The target is the Replicative helicase inhibitor G39P N-terminal domain-containing protein from Bacillaceae, with the sequence: MKYEKAFEIVDMLEELYAPKFKVTKRKLDVWIPALERMDYEKVKANVTEHALRYPYSPVISDIAAYEEEEDDFMEKVEQWKREAAAVPPEVKREFFQKFEELLRRWER

The starting binder is a nanobody (VHH), with the sequence: QVQLQESGGGLVQAGGSLRLSCAASEHIPGTKRLGWFRQAPGKEREFVAAIYVSSDVTYYADSVKGRFTISRDNAKRTQYLQMSSLKPEDTAVYYCAAFPSGRTALRPEGLSYWGQGTQVTVSS

Structure prediction before any mutation:
Amino acid sequence: MKYEKAFEIVDMLEELYAPKFKVTKRKLDVWIPALERMDYEKVKANVTEHALRYPYSPVISDIAAYEEEEDDFMEKVEQWKREAAAVPPEVKREFFQKFEELLRRWER
Amino acid sequence: QVQLQESGGGLVQAGGSLRLSCAASEHIPGTKRLGWFRQAPGKEREFVAAIYVSSDVTYYADSVKGRFTISRDNAKRTQYLQMSSLKPEDTAVYYCAAFPSGRTALRPEGLSYWGQGTQVTVSS
Repeated sequence: MKYEKAFEIVDMLEELYAPKFKVTKRKLDVWIPALERMDYEKVKANVTEHALRYPYSPVISDIAAYEEEEDDFMEKVEQWKREAAAVPPEVKREFFQKFEELLRRWER
Repeated sequence: QVQLQESGGGLVQAGGSLRLSCAASEHIPGTKRLGWFRQAPGKEREFVAAIYVSSDVTYYADSVKGRFTISRDNAKRTQYLQMSSLKPEDTAVYYCAAFPSGRTALRPEGLSYWGQGTQVTVSS
């Protein structure tokens, strides 16, 4: 998420859990970079869910969520596509197998 | 309607300094956090600096740490961005913003106030 959205998450937590969630320099130095790597809508939902279940302030791991399902999946798909497109090894093996069969026929 | 007004932008040589100011046209009740953002042509708006009103806790983007300082003057309802050691890559339109406290569910597009922007151009 963009830093603007990361600050929204921190603001939300402060409002829900004050004074148990206190904004300090040290907390921002840890939380803002961590949130930047996360998905805003999923983290926001996790904060809401945590607030409905627990009266104590969450740690980062309680609310962390990533676009893993879509972005990670698409990264895997693109990597798999690159590996498949660079699959000369399997096509090469099949081609060489057929080529070796032709050579064997010629030697006879 | 509340307006934020930036001033202090302009043309400056690399290595130079500028001080941006941002004043609110009227009091914004419950302001929790103030900030500066910037947008270079063809790029998305990016975070520069923030300051929390009650604690004066500050936070900076990595690209400006040690060069920029955000501050505020409660009596004047004004925030400042002191920019030092300016680089050509700092060239952008700079926006100030104010973020009042409030229930997030009551702010679907965000209850936030933004200035119109001031151009900062850093020449080599």

Both chains are numbered sequentially, without an antibody numbering scheme. All structures and binding outcomes here are computational predictions, and none comes from an assay.

The site is largely helical, with a hydrophobic patch (Y3, F7, V23, L28, I32) beside an acidic stretch (D11, E14, E15). The nanobody initially covers the patch with Y52 and Y59 of CDR2 and F47 of the framework. In CDR1, K32 forms a salt bridge with target E14, and R33 with target D11. Each design mutates the best binder so far, called the reference.

## Design 1: positions 59, 102 and 104

With Y59H, G102S and T104D, predicted affinity is compromised. The smaller histidine keeps target F7 and L28 and hydrogen-bonds to D29, but gives up Y3 and I32. In CDR3, S102 gains hydrogen bonds to target E15, while D104 makes no lasting contact. Lost hydrophobic packing may outweigh the polar gains.

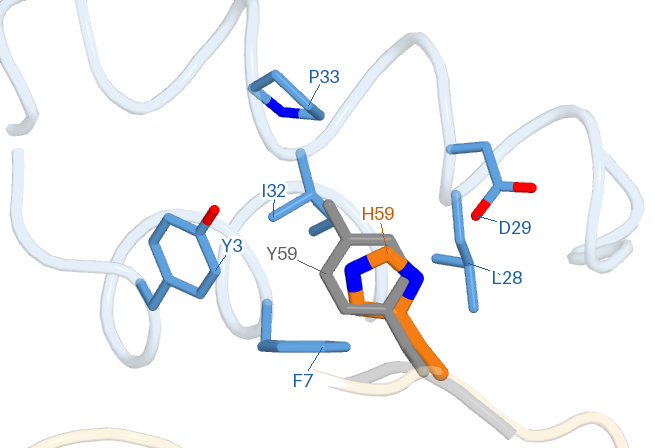
Y59H near target Y3, F7, L28 and I32, with the old side chain gray, the new one orange and target residues blue. Here and below, any dashes link polar atoms that lie close in one sampled model; the description keeps to bonds found in a majority of the models.

## Design 2: positions 32 and 59

As far as modelled binding goes, K32L with Y59L is severely detrimental. No reliable pose emerges. Leucine cannot replace the lysine's salt bridge to target E14 and has less reach than tyrosine across the hydrophobic patch, so either mutation could be responsible.

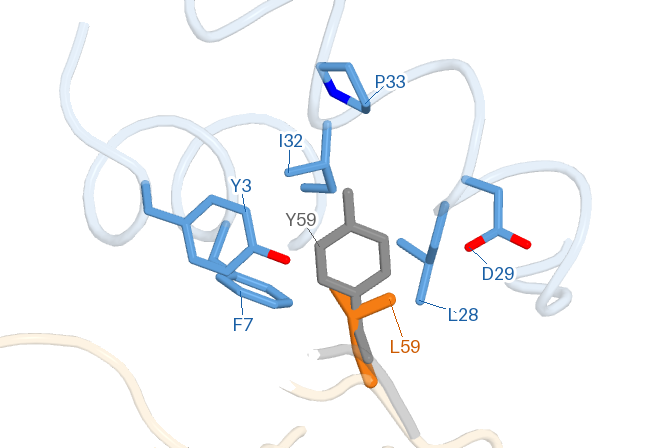
Y59L beside target Y3, F7, L28 and I32.

## Design 3: positions 102 and 107

Where G102A and R107P are made, predicted affinity climbs. G102 only grazed target E15, whereas A102 hydrogen-bonds to it through the backbone. Binder R103 and K32 also gain hydrogen bonds, to the target backbone at E15 and D11 respectively. Position 107 has no stable contact before or after. Alanine and proline both restrict backbone motion and may steady CDR3. This design becomes the reference.

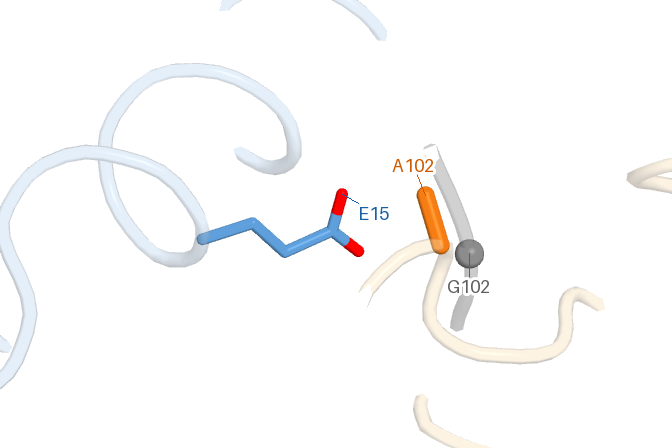
G102A beside target E15.

## Design 4: positions 59, 100 and 103

If tested, Y59L with P100A and R103Y is expected to fall far behind the reference. The complex cannot be modelled with confidence. The tyrosine on the hydrophobic patch and the arginine against target E15 are both gone, and removing P100, which has no firm contact, may loosen CDR3.

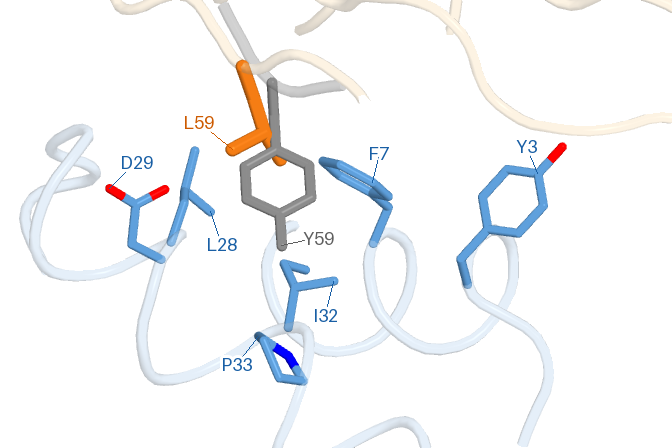
Y59L among target Y3, F7, L28 and I32.

## Design 5: positions 32, 100 and 106

For K32R, P100L and L106S, predicted affinity is improved. K32 formed salt bridges with target E14 and E15; R32 extends these to D11, plausibly because its broad guanidinium group can span more carboxylates. Binder Y52 now packs against target D11, and binder E44 against target K2. Positions 100 and 106 remain without stable contacts, though indirect effects are possible. All three mutations enter the reference.

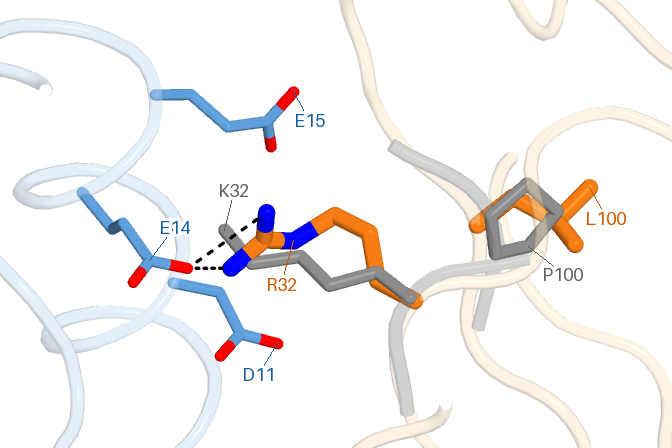
K32R and P100L, with target D11, E14 and E15.

## Design 6: positions 52, 101 and 102

Y52S, S101H and A102R together are highly detrimental to computed binding. No credible pose is found. Serine lacks the ring that lay against target F7, V23 and L28, and the bulkier CDR3 residues may disrupt the hydrogen bonds that S101 and A102 made to target E15.

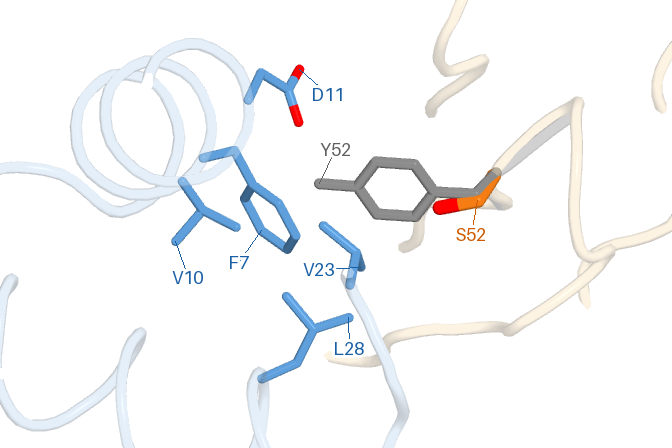
Y52S laid onto the earlier pose, near target F7, D11, V23 and L28.

## Design 7: positions 59 and 101

When Y59M and S101T are introduced, modelled affinity slips. Methionine keeps target F7, L28 and I32 but, like histidine earlier, misses Y3. T101 merely brushes target E15, where serine formed a hydrogen bond, and binder R32 loses its salt bridge to target D11. Even conservative mutations appear to loosen this fit.

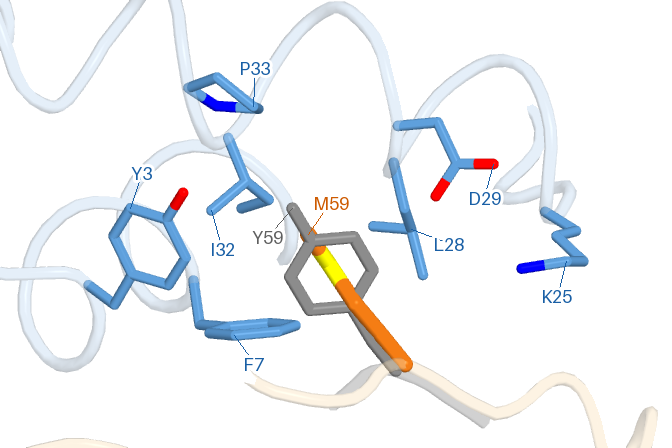
Y59M with target Y3, F7, L28 and I32.

## Design 8: positions 33, 52 and 101

A design carrying R33Q, Y52V and S101L is predicted to trail the reference by a wide margin. The binder shifts on the target. Q33 trades the salt bridge with target D11 for contacts with Y3, and V52 retains only F7. L101 rests against target D11 instead of hydrogen-bonding to E15. New contacts elsewhere, including a salt bridge from binder R103 to target E15, apparently do not compensate.

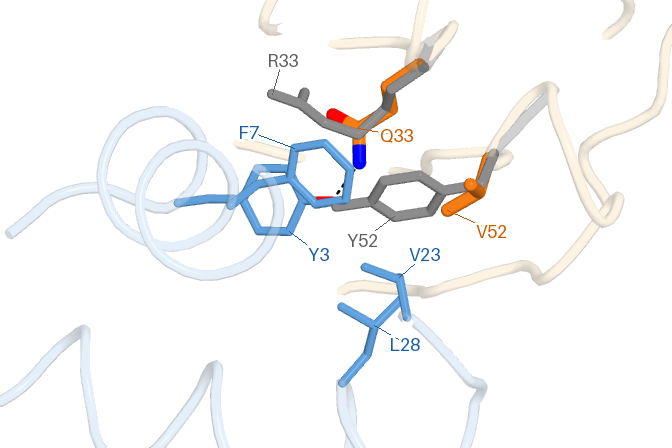
Y52V and R33Q near target Y3, F7, V23 and L28, with the old binder laid onto the new pose.

## Design 9: positions 34, 102 and 103

For L34G, A102G and R103L, computed affinity is badly compromised. G102 and L103 keep backbone hydrogen bonds to target E15 and reach target R105, K98 and L102, but binder R32 loses its salt bridge to target D11. Position 34 has no stable target contact in either form. It normally points into the nanobody core, so glycine may destabilize the base of CDR1.

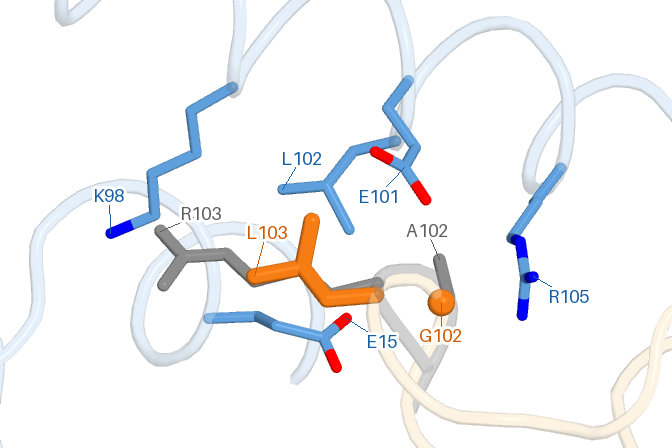
R103L and A102G near target E15, K98, L102 and R105, with the old binder laid onto the new pose.

## Design 10: positions 33, 102 and 103

In terms of predicted binding, R33K with A102M and R103N is unfavorable. Lysine keeps the salt bridge to target D11 but not the packing on F7, suggesting that arginine offers more than charge. M102 packs against target D11 and E14, while N103 lets go of E15. The pose moves, costing binder R32 its salt bridge to target D11 and bringing binder D62 near the like-charged target E4.

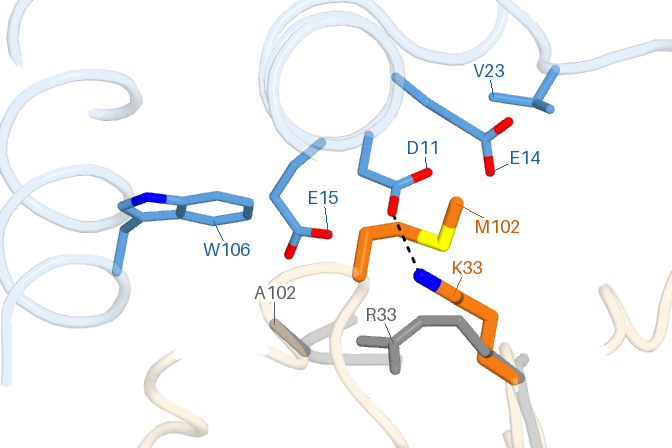
A102M and R33K near target D11, E14 and E15, with the old binder laid onto the new pose.

## Design 11: positions 32, 52 and 103

With R32L, Y52F and R103L in place, expected affinity drops. L32 touches target D11 and E15 but cannot form salt bridges. F52 preserves the hydrophobic packing and adds target V10, yet lacks the hydroxyl that bonded to D11. L103 stays against target E15. The loss of polar partners for the acidic stretch is a likely cause.

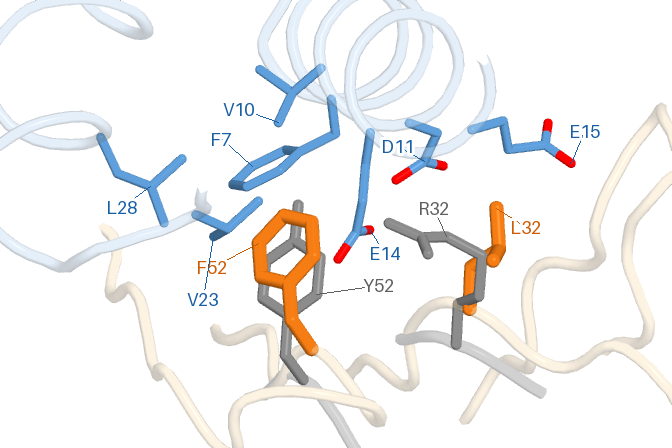
Y52F and R32L with target F7, V10, D11, E14 and E15.

## Design 12: positions 32, 33 and 52

R32Y, R33V and Y52R together should, by prediction, finish far behind the reference. The binder has no dependable placement. Both CDR1 charges facing the target's acidic stretch are removed, and a charged side chain replaces the ring on its hydrophobic patch, plausibly mismatching both surfaces.

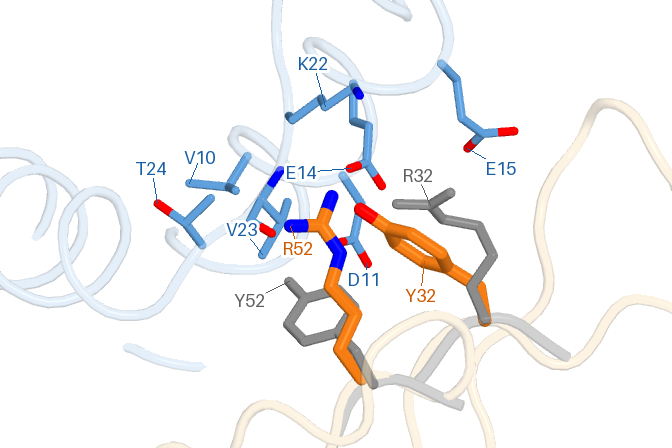
R32Y and Y52R laid onto the earlier pose, near target D11, E14, E15 and V23.

## Design 13: positions 54, 102 and 107

For S54K, A102G and P107L, modelled affinity is reduced. Positions 54 and 107 form no lasting contacts before or after. G102 loses the backbone hydrogen bond to target E15, and binder R32 and Y52 each weaken their hold on target D11. This fits a role for A102 and P107 in steadying CDR3, although G102 kept that bond in design 9.

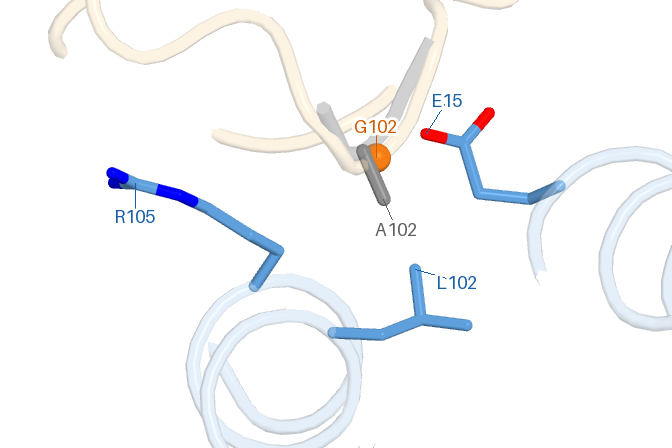
A102G near target E15, L102 and R105, with the old binder laid onto the new pose.

## Design 14: positions 53, 55 and 103

For computed binding, the combination of V53W, S55T and R103L is detrimental. Neither CDR2 position engages the target in either form, and L103 still packs against and hydrogen-bonds to target E15. Binder E44 and Y52 lose their packing on target K2 and D11 respectively. The contacts explain little, though one less positive charge near the acidic stretch may matter.

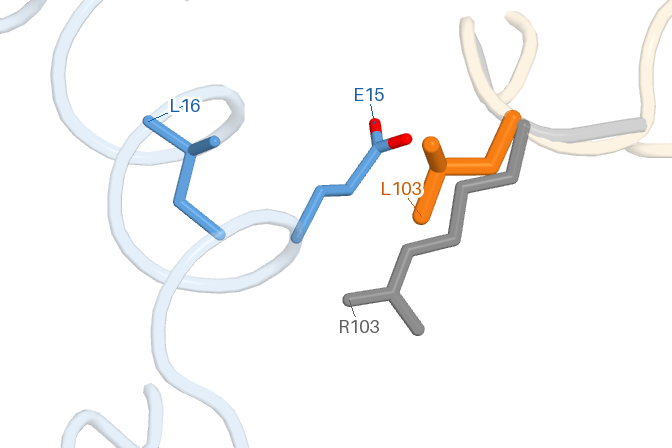
R103L beside target E15 and L16.

## Design 15: positions 32, 52 and 59

Where R32H, Y52H and Y59F are combined, predicted affinity falls steeply. No trustworthy pose results. Histidine, mostly uncharged at neutral pH, is an unlikely substitute for the arginine's salt bridges, and it offers less surface than tyrosine at position 52. The mild-looking Y59F cannot be judged separately.

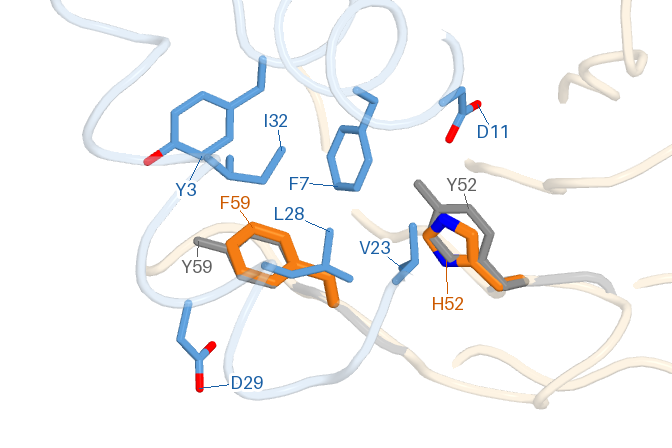
Y59F and Y52H laid onto the earlier pose, near target Y3, F7, D11 and L28.

## Design 16: positions 33, 52 and 59

Put to a test, R33N with Y52A and Y59W is expected to lag far behind the reference. The binding mode is unresolved. All three original residues packed against target F7, and R33 and Y52 also bonded to D11. A larger ring at position 59 apparently cannot make up for those losses.

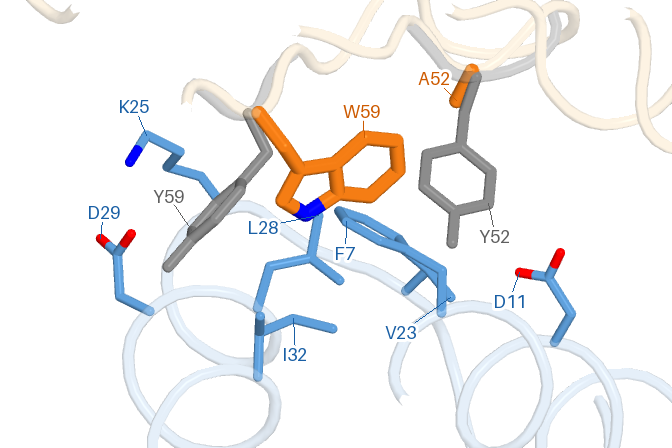
Y59W and Y52A laid onto the earlier pose, near target F7, D11, L28 and I32.

## Design 17: positions 33 and 52

For R33Y with Y52S, predicted affinity is severely compromised. The model settles on no convincing pose. The pair effectively moves a tyrosine from CDR2 to CDR1, giving up the salt bridge to target D11 and the ring that covered V23 and L28.

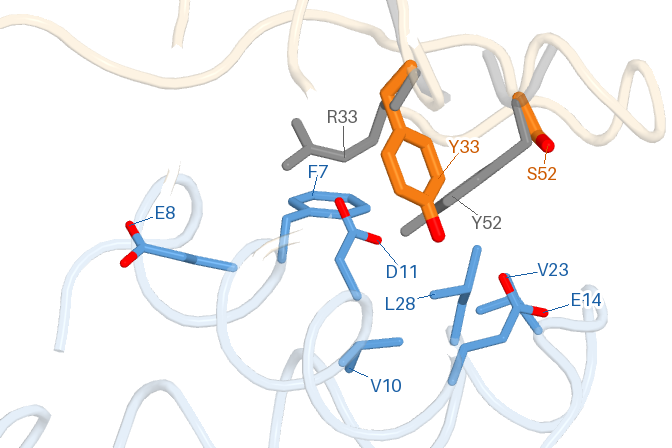
R33Y and Y52S laid onto the earlier pose, near target F7, D11, V23 and L28.

## Design 18: positions 33 and 58

As far as predicted binding goes, R33Y with T58Y is strongly detrimental. The pose is again uncertain, even with Y52 and Y59 intact. T58 only skimmed target K25, so losing the arginine's hold on target F7 and D11 is the likelier cause, though added bulk at position 58 may contribute.

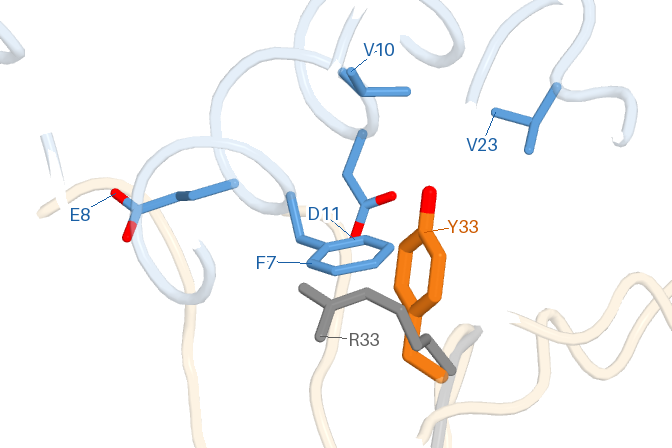
R33Y laid onto the earlier pose, near target F7, E8 and D11.

## The final design and what the target favors

Design 5 is the best overall, carrying K32R, P100L, G102A, L106S and R107P. It is predicted to bind far better than the starting nanobody, with a confidently modelled interface.

Its sequence is: QVQLQESGGGLVQAGGSLRLSCAASEHIPGTRRLGWFRQAPGKEREFVAAIYVSSDVTYYADSVKGRFTISRDNAKRTQYLQMSSLKPEDTAVYYCAAFLSARTASPPEGLSYWGQGTQVTVSS

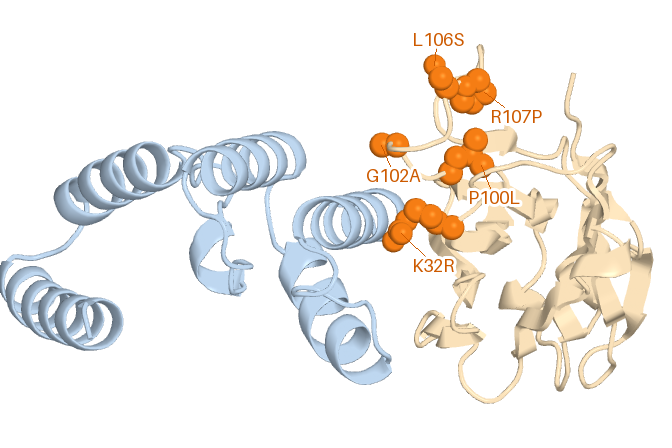
The final complex, with the target pale blue, the binder pale orange and side chains that differ from the start as orange spheres.

Because mutations always came in groups, preferences at single positions are inferences. On the hydrophobic patch, the predictions favor tyrosines at binder positions 52 and 59. Y52 combines packing on target F7, V23 and L28 with a hydrogen bond to D11, while Y59 spans Y3, F7, L28 and I32. Against the acidic stretch they favor arginines: R32 for target D11, E14 and E15, and R33 for D11 and the ring of F7.

In CDR3, the predictions favor small residues, S101 and A102, followed by R103, all hydrogen-bonding to target E15. The framework completes the interface, though these residues were never varied: F47 lies on target Y3 and F7, E44 pairs with target K2, and F37, R45 and W114 meet target E4.

The predictions disfavor removing positive charge from CDR1, replacing either CDR2 tyrosine, enlarging position 101, and placing glycine at position 34 or 102.